The target is a DUF5619 domain-containing protein from Thermodesulfobacteriota, possibly just one domain of the full protein.

Target sequence: MIDSRPVKRDMLPGPVDIAIDGSALTFDRAKRMADGKARELAASPMLLAWFDKKEWKHSPAIVCGCGNDVPSWVTYAQSRGARISVLVNDGEYVFLYKEG

The site includes helical residues Phe27, Asp28, Lys31, Tyr76 and Arg80, strand residues Met46 to Trp50, Lys57, Ser59 and Lys98, and a loop from Pro60 to Ile62.

The binder is an 80-residue minibinder that starts without a reliable pose on the target. All structures and binding effects here are computed, not measured.

Starting design: SKARLERLIKNAKDKKSKKEALKAINSYLAEAAPKRARSSKLSKSEAEDIVYLIKVALMLGGDKDNAQTYLDMFFGYPAQ

Here is the predicted structure of the unmutated complex.
């Protein structure tokens, strides 16, 4: 299931931005760099959700029947205690973590 | 590797070895879950392996909340 609602920075808990050279940008590189950033901010971060804008895919693969503009994968991560959101290249990838 | 995980699990008898096995399982799941979530195809064998590892992690004293997060990432959000 794919949620079509766009994410905005002001929806995200504890947002931080990182940049990767666009020609080298892949999901694996974005995740590796985002994990590194999360480890700077928390001792034992755990990934709760992610979003890939180019492929328009997210995890968890859910759509909540919420009556608001917030995507289901953001709401899910918040309900599980998300405190850190890493935006890669202005949200080409977004990774949400709890602190541990 | 999967063989290393199986050896660690088999040998997890005391508190120290149980912690070591749990750490290895969590490391494996943390690396595998995002990659598998990008794929729409998870074989029956792979799914059974993931469920087995999550169950063993719980038996070794792993966090129930973390186990649920892995289930959500591999298999989708269950009904509340």
């Amino acid at each position: 299931m794919i949620d079509s609602r766009p994410v905005k920075r002001d929806m995200l808990p504890g947002p931080v931005d990182i940049a990767i050279d666009g020609s080298a940008l892949t999901f694996d590189r974005a995740k590796r760099m985002a994990d590194g950033k999360a480890r700077e901010l928390a001792a034992s971060p755990m990934l709760l959700a992610w979003f890939d804008k180019k492929e328009w895919k997210h995890s968890p693969a859910i759509v909540c029947g919420c009556g608001n503009d917030v995507p289901s994968w953001v709401t899910y991560a918040q309900s599980r205690g998300a405190r850190i959101s890493v935006l890669v290249n202005d949200g080409e990838y977004v990774f949400l973590y709890k602190e541990g | 590797s999967k063989a290393r995980l199986e050896r660690l699990i088999k040998n997890a008898k005391d508190k120290k070895s149980k912690k070591e096995a749990l750490k290895a399982i969590n490391s494996y799941l943390a690396e595998a879950a995002p990659k598998r979530a990008r794929s729409s195809k998870l074989s029956k064998s792979e799914a059974e392996d993931i469920v087995y590892l999550i169950k063993v992690a719980l038996m070794l004293g792993g966090d129930k909340d973390n186990a649920q997060t892995y289930l959500d990432m591999f298999f989708g959000y269950p009904a509340q």

## Step 1: Asn66Gln/Thr69Gln

As a result of Asn66Gln/Thr69Gln, predicted affinity is lost. Both substitutions lengthen polar side chains in binder helix 4. Neither design docks convincingly, so contacts cannot explain the drop, and the starting design remains the running best.

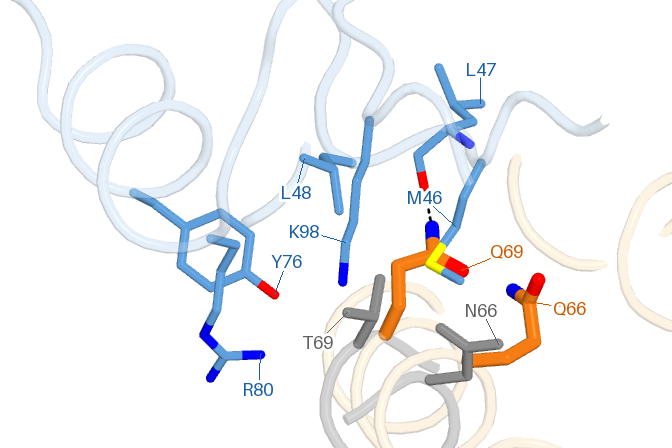
Asn66Gln/Thr69Gln near target Met46, Leu48 and Arg80, with old side chains gray, new ones orange and target residues blue. Here and below, any dashes link polar atoms that lie close in one sampled model; the text counts only contacts that most of the models share.

## Step 2: Pro34Tyr

As far as predicted binding goes, Pro34Tyr is detrimental. Proline often strains a helix, but replacing it with a large aromatic in binder helix 2 still gives no dependable pose. The substitution is dropped.

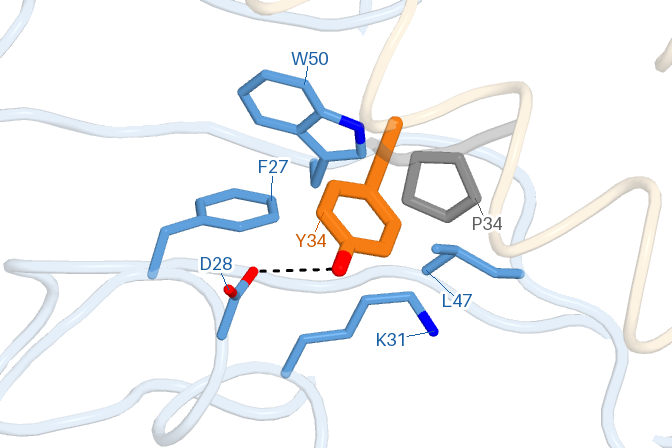
Pro34Tyr with target Phe27, Asp28 and Lys31.

## Step 3: Pro34Lys/Asp65Glu/Asn66Ser

The variant Pro34Lys/Asp65Glu/Asn66Ser gives a predicted affinity loss. It adds a positive charge to helix 2 and resizes two polar residues in helix 4. The placement stays uncertain, leaving no contacts to interpret, and all three are discarded.

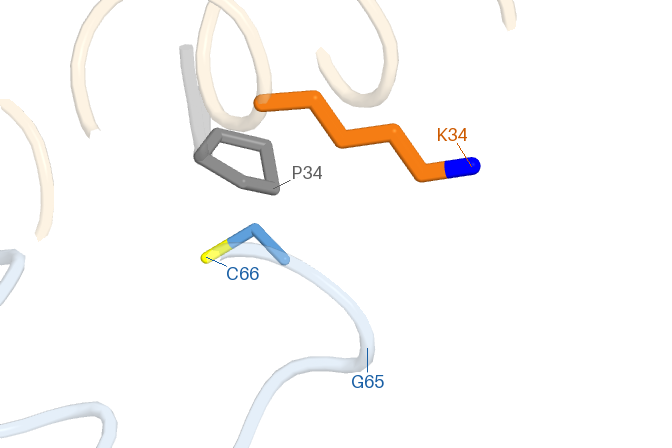
Pro34Lys near target Gly65 and Cys66, with the old binder laid onto the new pose.

## Step 4: Pro34Val

Grafting Pro34Val onto the running best improves its modelled grip. The binder now settles into a defined pose, with Val34 against the target's Phe27 and Lys31. A compact, nonpolar side chain probably suits that ring and the lysine's hydrocarbon stem. Removing proline cannot be the whole story, since tyrosine did not help. Val34 is kept.

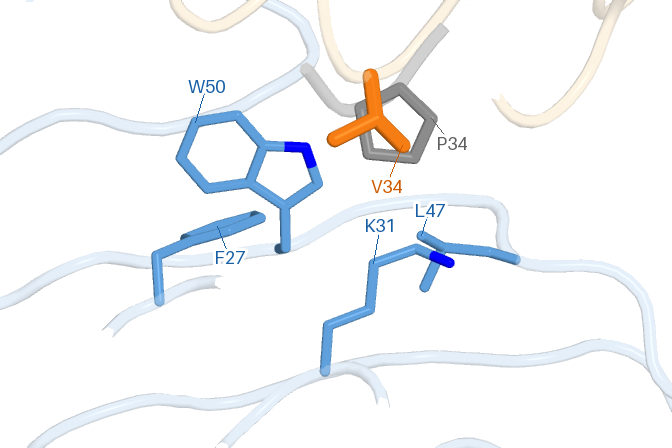
Pro34Val with target Phe27 and Lys31.

## Step 5: Ala37Leu/Gln80Tyr

The binder is altered by Ala37Leu/Gln80Tyr, and its predicted grip loosens sharply. Ala37 in helix 2 had a backbone hydrogen bond to target Lys57, while the terminal Gln80 had no lasting contact. The variant has no reliable pose and is dropped. Leucine may crowd a close approach, but either substitution could be responsible.

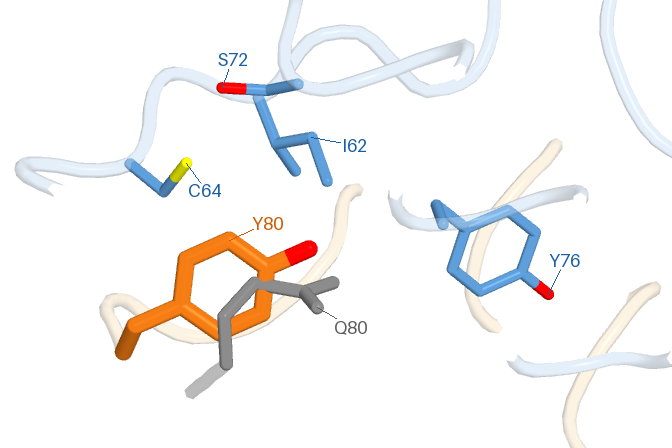
Gln80Tyr with target Ile62, Cys64 and Tyr76.

## Step 6: Val34Ala/Ala37Lys/Asp72His

With Val34Ala/Ala37Lys/Asp72His, the expected hold on the target is much looser. The change shrinks Val34, puts a positive charge at a position next to target Lys57, and removes Asp72 from helix 4, where it bonded to target Tyr76 and formed a salt bridge with Arg80. Any of these could explain why the pose becomes uncertain. None is kept.

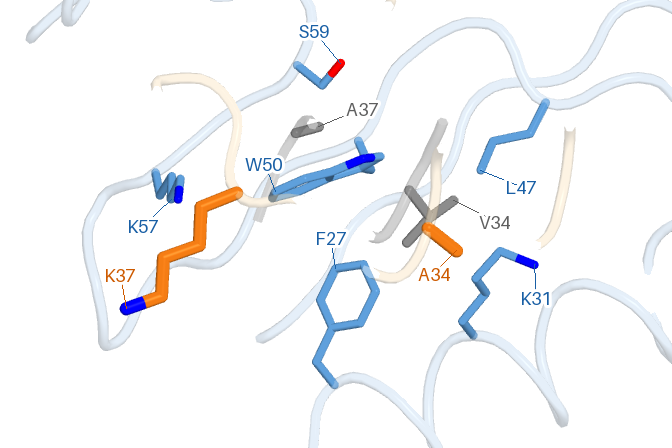
Val34Ala/Ala37Lys near target Phe27, Lys31 and Lys57, with the variant laid onto the earlier pose.

## Step 7: Val34Gln/Gln68Val

Val34Gln/Gln68Val costs a great deal of predicted affinity. Gln68 in helix 4 only grazed target Arg80, so putting a polar residue in place of the well-packed Val34 is the likelier cause, though it is not isolated. The variant has no settled pose and is discarded.

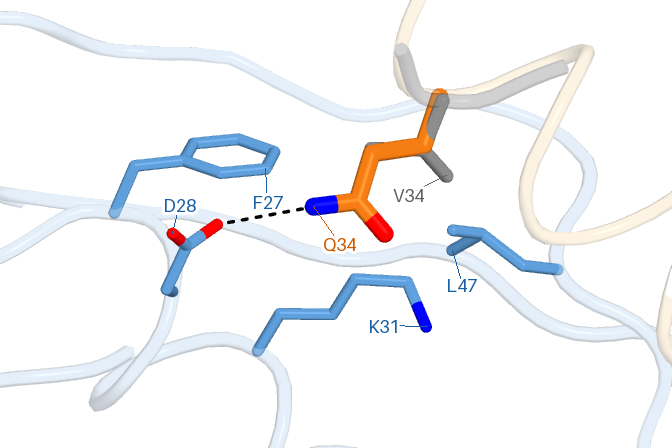
Val34Gln with target Phe27, Asp28 and Lys31.

## Step 8: Met73Gln

For predicted binding, Met73Gln is beneficial. In helix 4, methionine rested against target Leu48, whereas glutamine hydrogen-bonds to the backbone of Leu47. An amide is a natural partner for exposed strand backbone, which may explain the gain. Binder Gln80 also picks up target Lys57, His58 and Ala61, while binder Arg38 loses its backbone bond to Lys57. Gln73 carries forward.

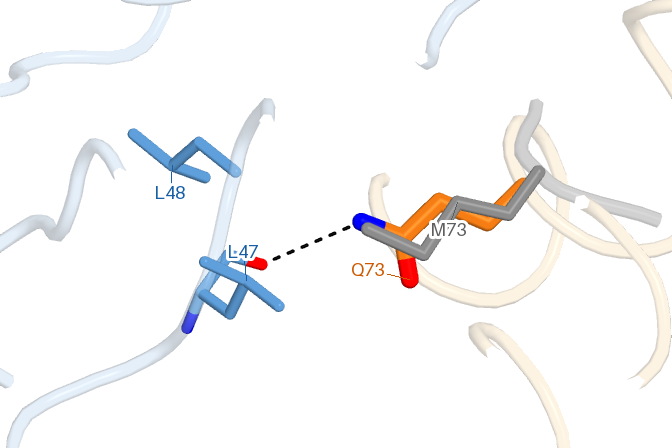
Met73Gln with target Leu47 and Leu48.

## Step 9: Glu48Arg/Thr69Ile/Tyr70His

The variant Glu48Arg/Thr69Ile/Tyr70His brings a predicted affinity gain. Thr69 touched target Met46 and hydrogen-bonded to Arg80. Isoleucine gives up that bond but nestles among Met46, Leu48, Arg80 and Lys98. His70 leans on Met46 as tyrosine did, and binder position 48, in helix 3, stays off the interface.

Binder Asp72 gains contacts with target Tyr76 and Arg80, while binder Asp65 and Gln80 lose some of theirs. The broader nonpolar packing at 69 is a plausible cause, but the credit cannot be divided. All three are kept.

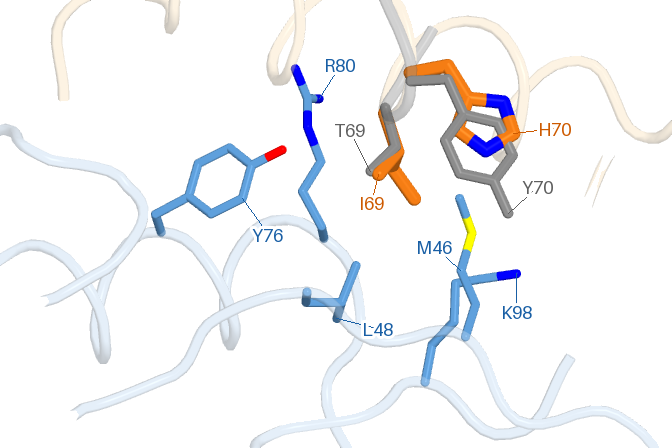
Thr69Ile/Tyr70His with target Met46, Leu48, Arg80 and Lys98.

## Step 10: Ile69His

Grafting Ile69His onto the running best loosens its modelled grip. Histidine still meets target Met46 and Leu48, but trades Arg80 and Lys98 for packing and a hydrogen bond with Tyr76. The pose shifts, making some new contacts but breaking binder Gln73's bond to target Leu47. A flat, polar ring apparently fits here less well than a branched hydrocarbon, so Ile69 stays.

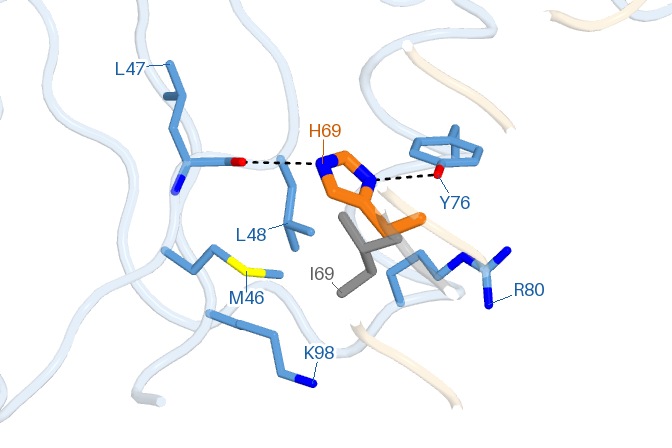
Ile69His with target Met46, Leu48, Tyr76 and Arg80.

## Step 11: Lys16Ala/Val51Ile

The binder is altered by Lys16Ala/Val51Ile, and its predicted grip is greatly weakened. Neither position, in helices 2 and 3 respectively, touches the target steadily before or after. The contacts do not explain the loss, and the pair is dropped.

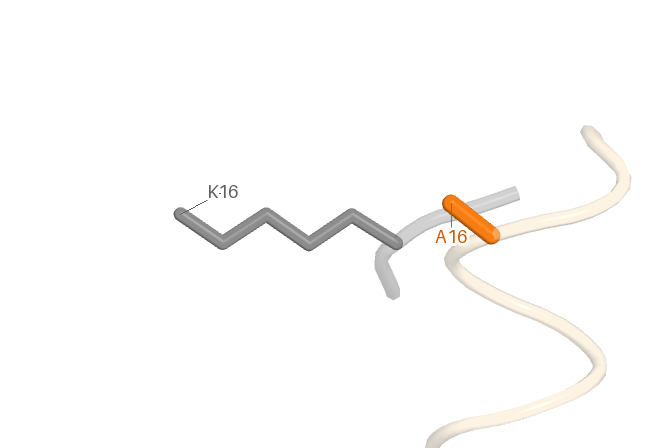
Lys16Ala, with no target residue close enough to draw.

## Step 12: Pro78Arg

With Pro78Arg, the expected hold is looser. Proline in the binder's terminal loop brushed target Tyr76 and Arg80, and arginine makes no stable contact. Losing that touch, or proline's stiffness, may matter. Pro78 stays.

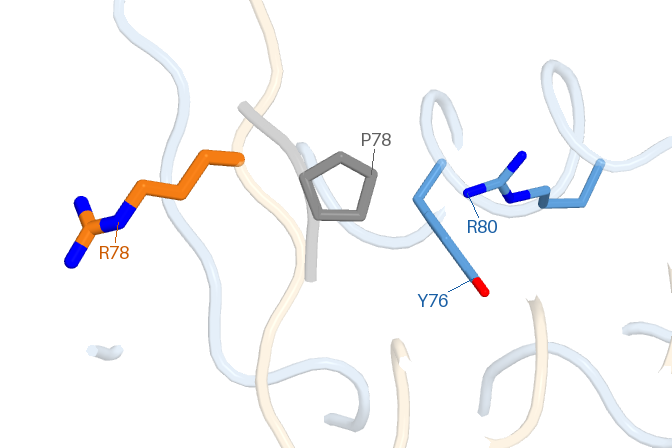
Pro78Arg with target Tyr76 and Arg80.

## Step 13: Val34Tyr

As a result of Val34Tyr, predicted affinity falls. Tyrosine keeps the packing on target Phe27 and Lys31 and adds a hydrogen bond to Asp28, but binder Arg38 comes off target Trp50. The bulky ring may disturb its helix neighbor at a cost the new bond does not repay. Val34 is retained.

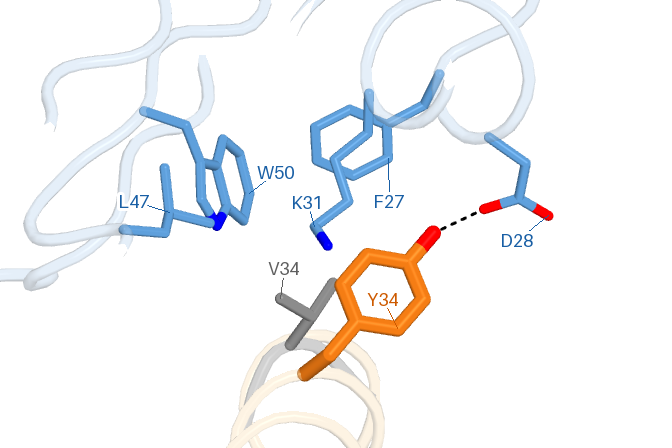
Val34Tyr with target Phe27, Asp28, Lys31 and Trp50.

## Step 14: Lys16Ala/Pro78Gly

In terms of predicted binding, Lys16Ala/Pro78Gly is detrimental. Position 16 remains off the interface, glycine loses proline's light contacts, and binder Tyr77 lets go of target Pro60. A floppier tail would fit this and the Pro78Arg result, although Lys16Ala may contribute. Both are discarded.

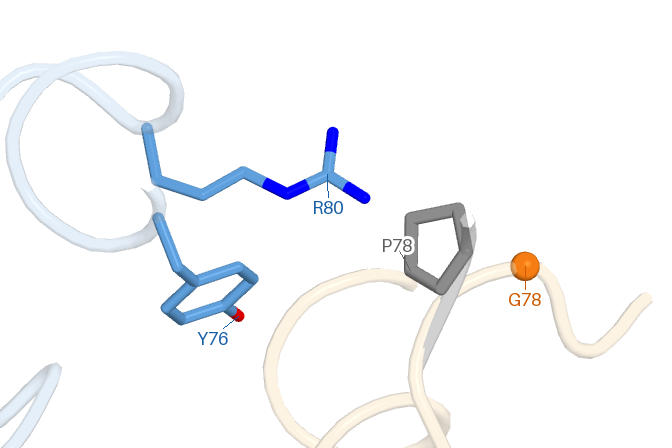
Pro78Gly with target Tyr76 and Arg80.

## Step 15: Phe74Ile/Tyr77Phe

The variant Phe74Ile/Tyr77Phe shows a predicted affinity gain. Position 74 in helix 4 has no steady contact either way. In the loop, Phe77 lies against target Pro60, Ile62 and Tyr76 just as tyrosine did, so the hydroxyl looks dispensable. Binder Gln80 regains target Lys57 and His58, while binder Ile69 and Asp72 shed some contacts. These trades do not clearly explain the gain. Both substitutions are kept.

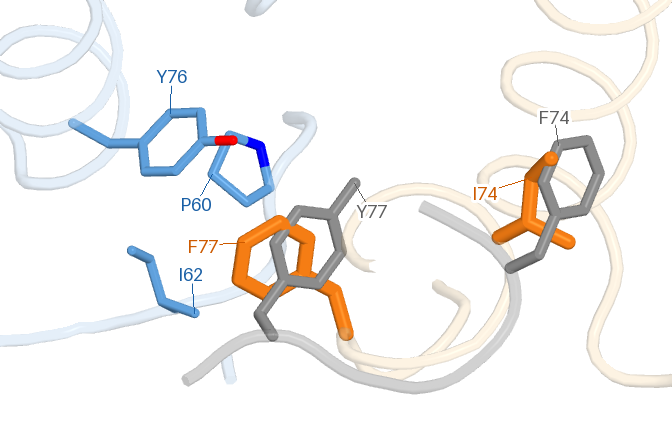
Phe74Ile/Tyr77Phe near target Pro60, Ile62 and Tyr76, with the old binder laid onto the new pose.

## Step 16: Arg36Ile/Phe77Arg

Grafting Arg36Ile/Phe77Arg onto the running best improves its modelled grip. Position 36 in helix 2 makes no steady contact, and Arg77 gives up the aromatic packing, only skimming target Ile62. The pose shifts, however. Binder Ala37 now meets target Trp50, Arg38 recovers its backbone bond to Lys57, and Ile69 returns to Arg80, while the binder's Gln80 releases Lys57 and His58. Better seating of the helices may outweigh the tail's losses. The pair carries forward.

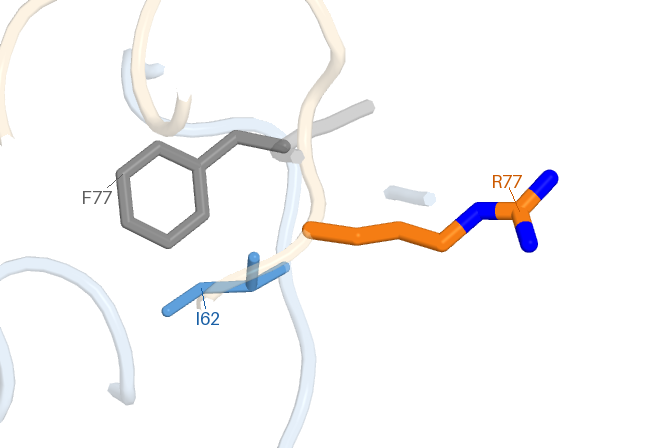
Phe77Arg near target Ile62, with the old binder laid onto the new pose.

## Step 17: Val34Gln/Arg38His/Pro78Leu

The binder is altered by Val34Gln/Arg38His/Pro78Leu, and its predicted grip loosens sharply. Gln34 keeps target Phe27 and bonds to Asp28 but leaves Lys31. His38 in helix 2 still packs on Phe27 and Trp50, yet lacks arginine's salt bridge with Asp28 and backbone bond to Lys57. Leu78 newly touches target Ile62. The helix 2 losses probably dominate, and all three are dropped.

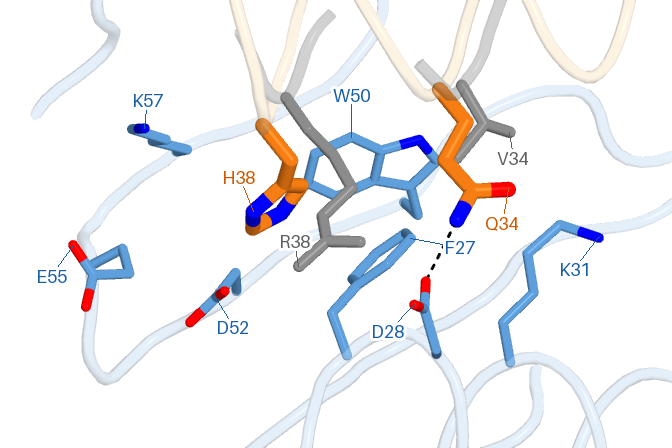
Val34Gln/Arg38His with target Phe27, Asp28, Trp50 and Lys57.

## Step 18: Arg38Ser

With Arg38Ser, the expected hold is far looser. Serine keeps the backbone bond to target Lys57 but loses both the packing on Phe27 and Trp50 and the salt bridge with Asp28, and the pose shifts. Arginine's long stem and charged tip together seem to be what this spot needs, so Arg38 stays.

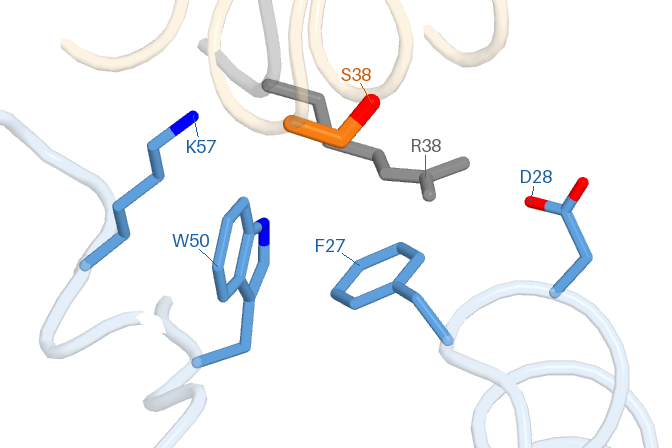
Arg38Ser with target Phe27, Asp28, Trp50 and Lys57.

## What this target wants

The overall best is the step 16 design, with a confidently modelled interface and far better predicted binding than the start.

Final design: SKARLERLIKNAKDKKSKKEALKAINSYLAEAAVKIARSSKLSKSEARDIVYLIKVALMLGGDKDNAQIHLDQIFGRPAQ

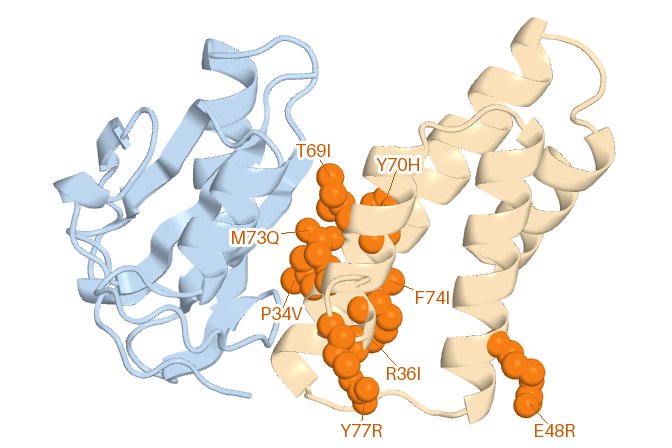
The final complex, with the target pale blue, the binder pale orange and side chains that differ from the start as orange spheres.

The predictions favor an interface carried by two binder helices. Helix 2 needs a compact, nonpolar Val34 against target Phe27 and Lys31, and Arg38 to span Phe27 and Trp50 while pairing with Asp28. A small Ala37 fits beside Trp50, though it was never changed alone.

In helix 4, they favor a branched, nonpolar Ile69 among target Met46, Leu48, Arg80 and Lys98, and the Gln73 amide bonded to the backbone of Leu47 and Leu48. Binder Asn66 and His70 also rest on Met46, with Asn66 bonding to Lys98, and the acidic Asp72 engages Tyr76 and Arg80. The separate contributions of those three are untested.

The predictions argue against bulky or polar residues at binder position 34, a shorter side chain at 38, histidine at 69 and replacing Pro78. They also discourage trading good packing for an extra hydrogen bond at 34 or 69, or assuming that residues away from the interface are free to change.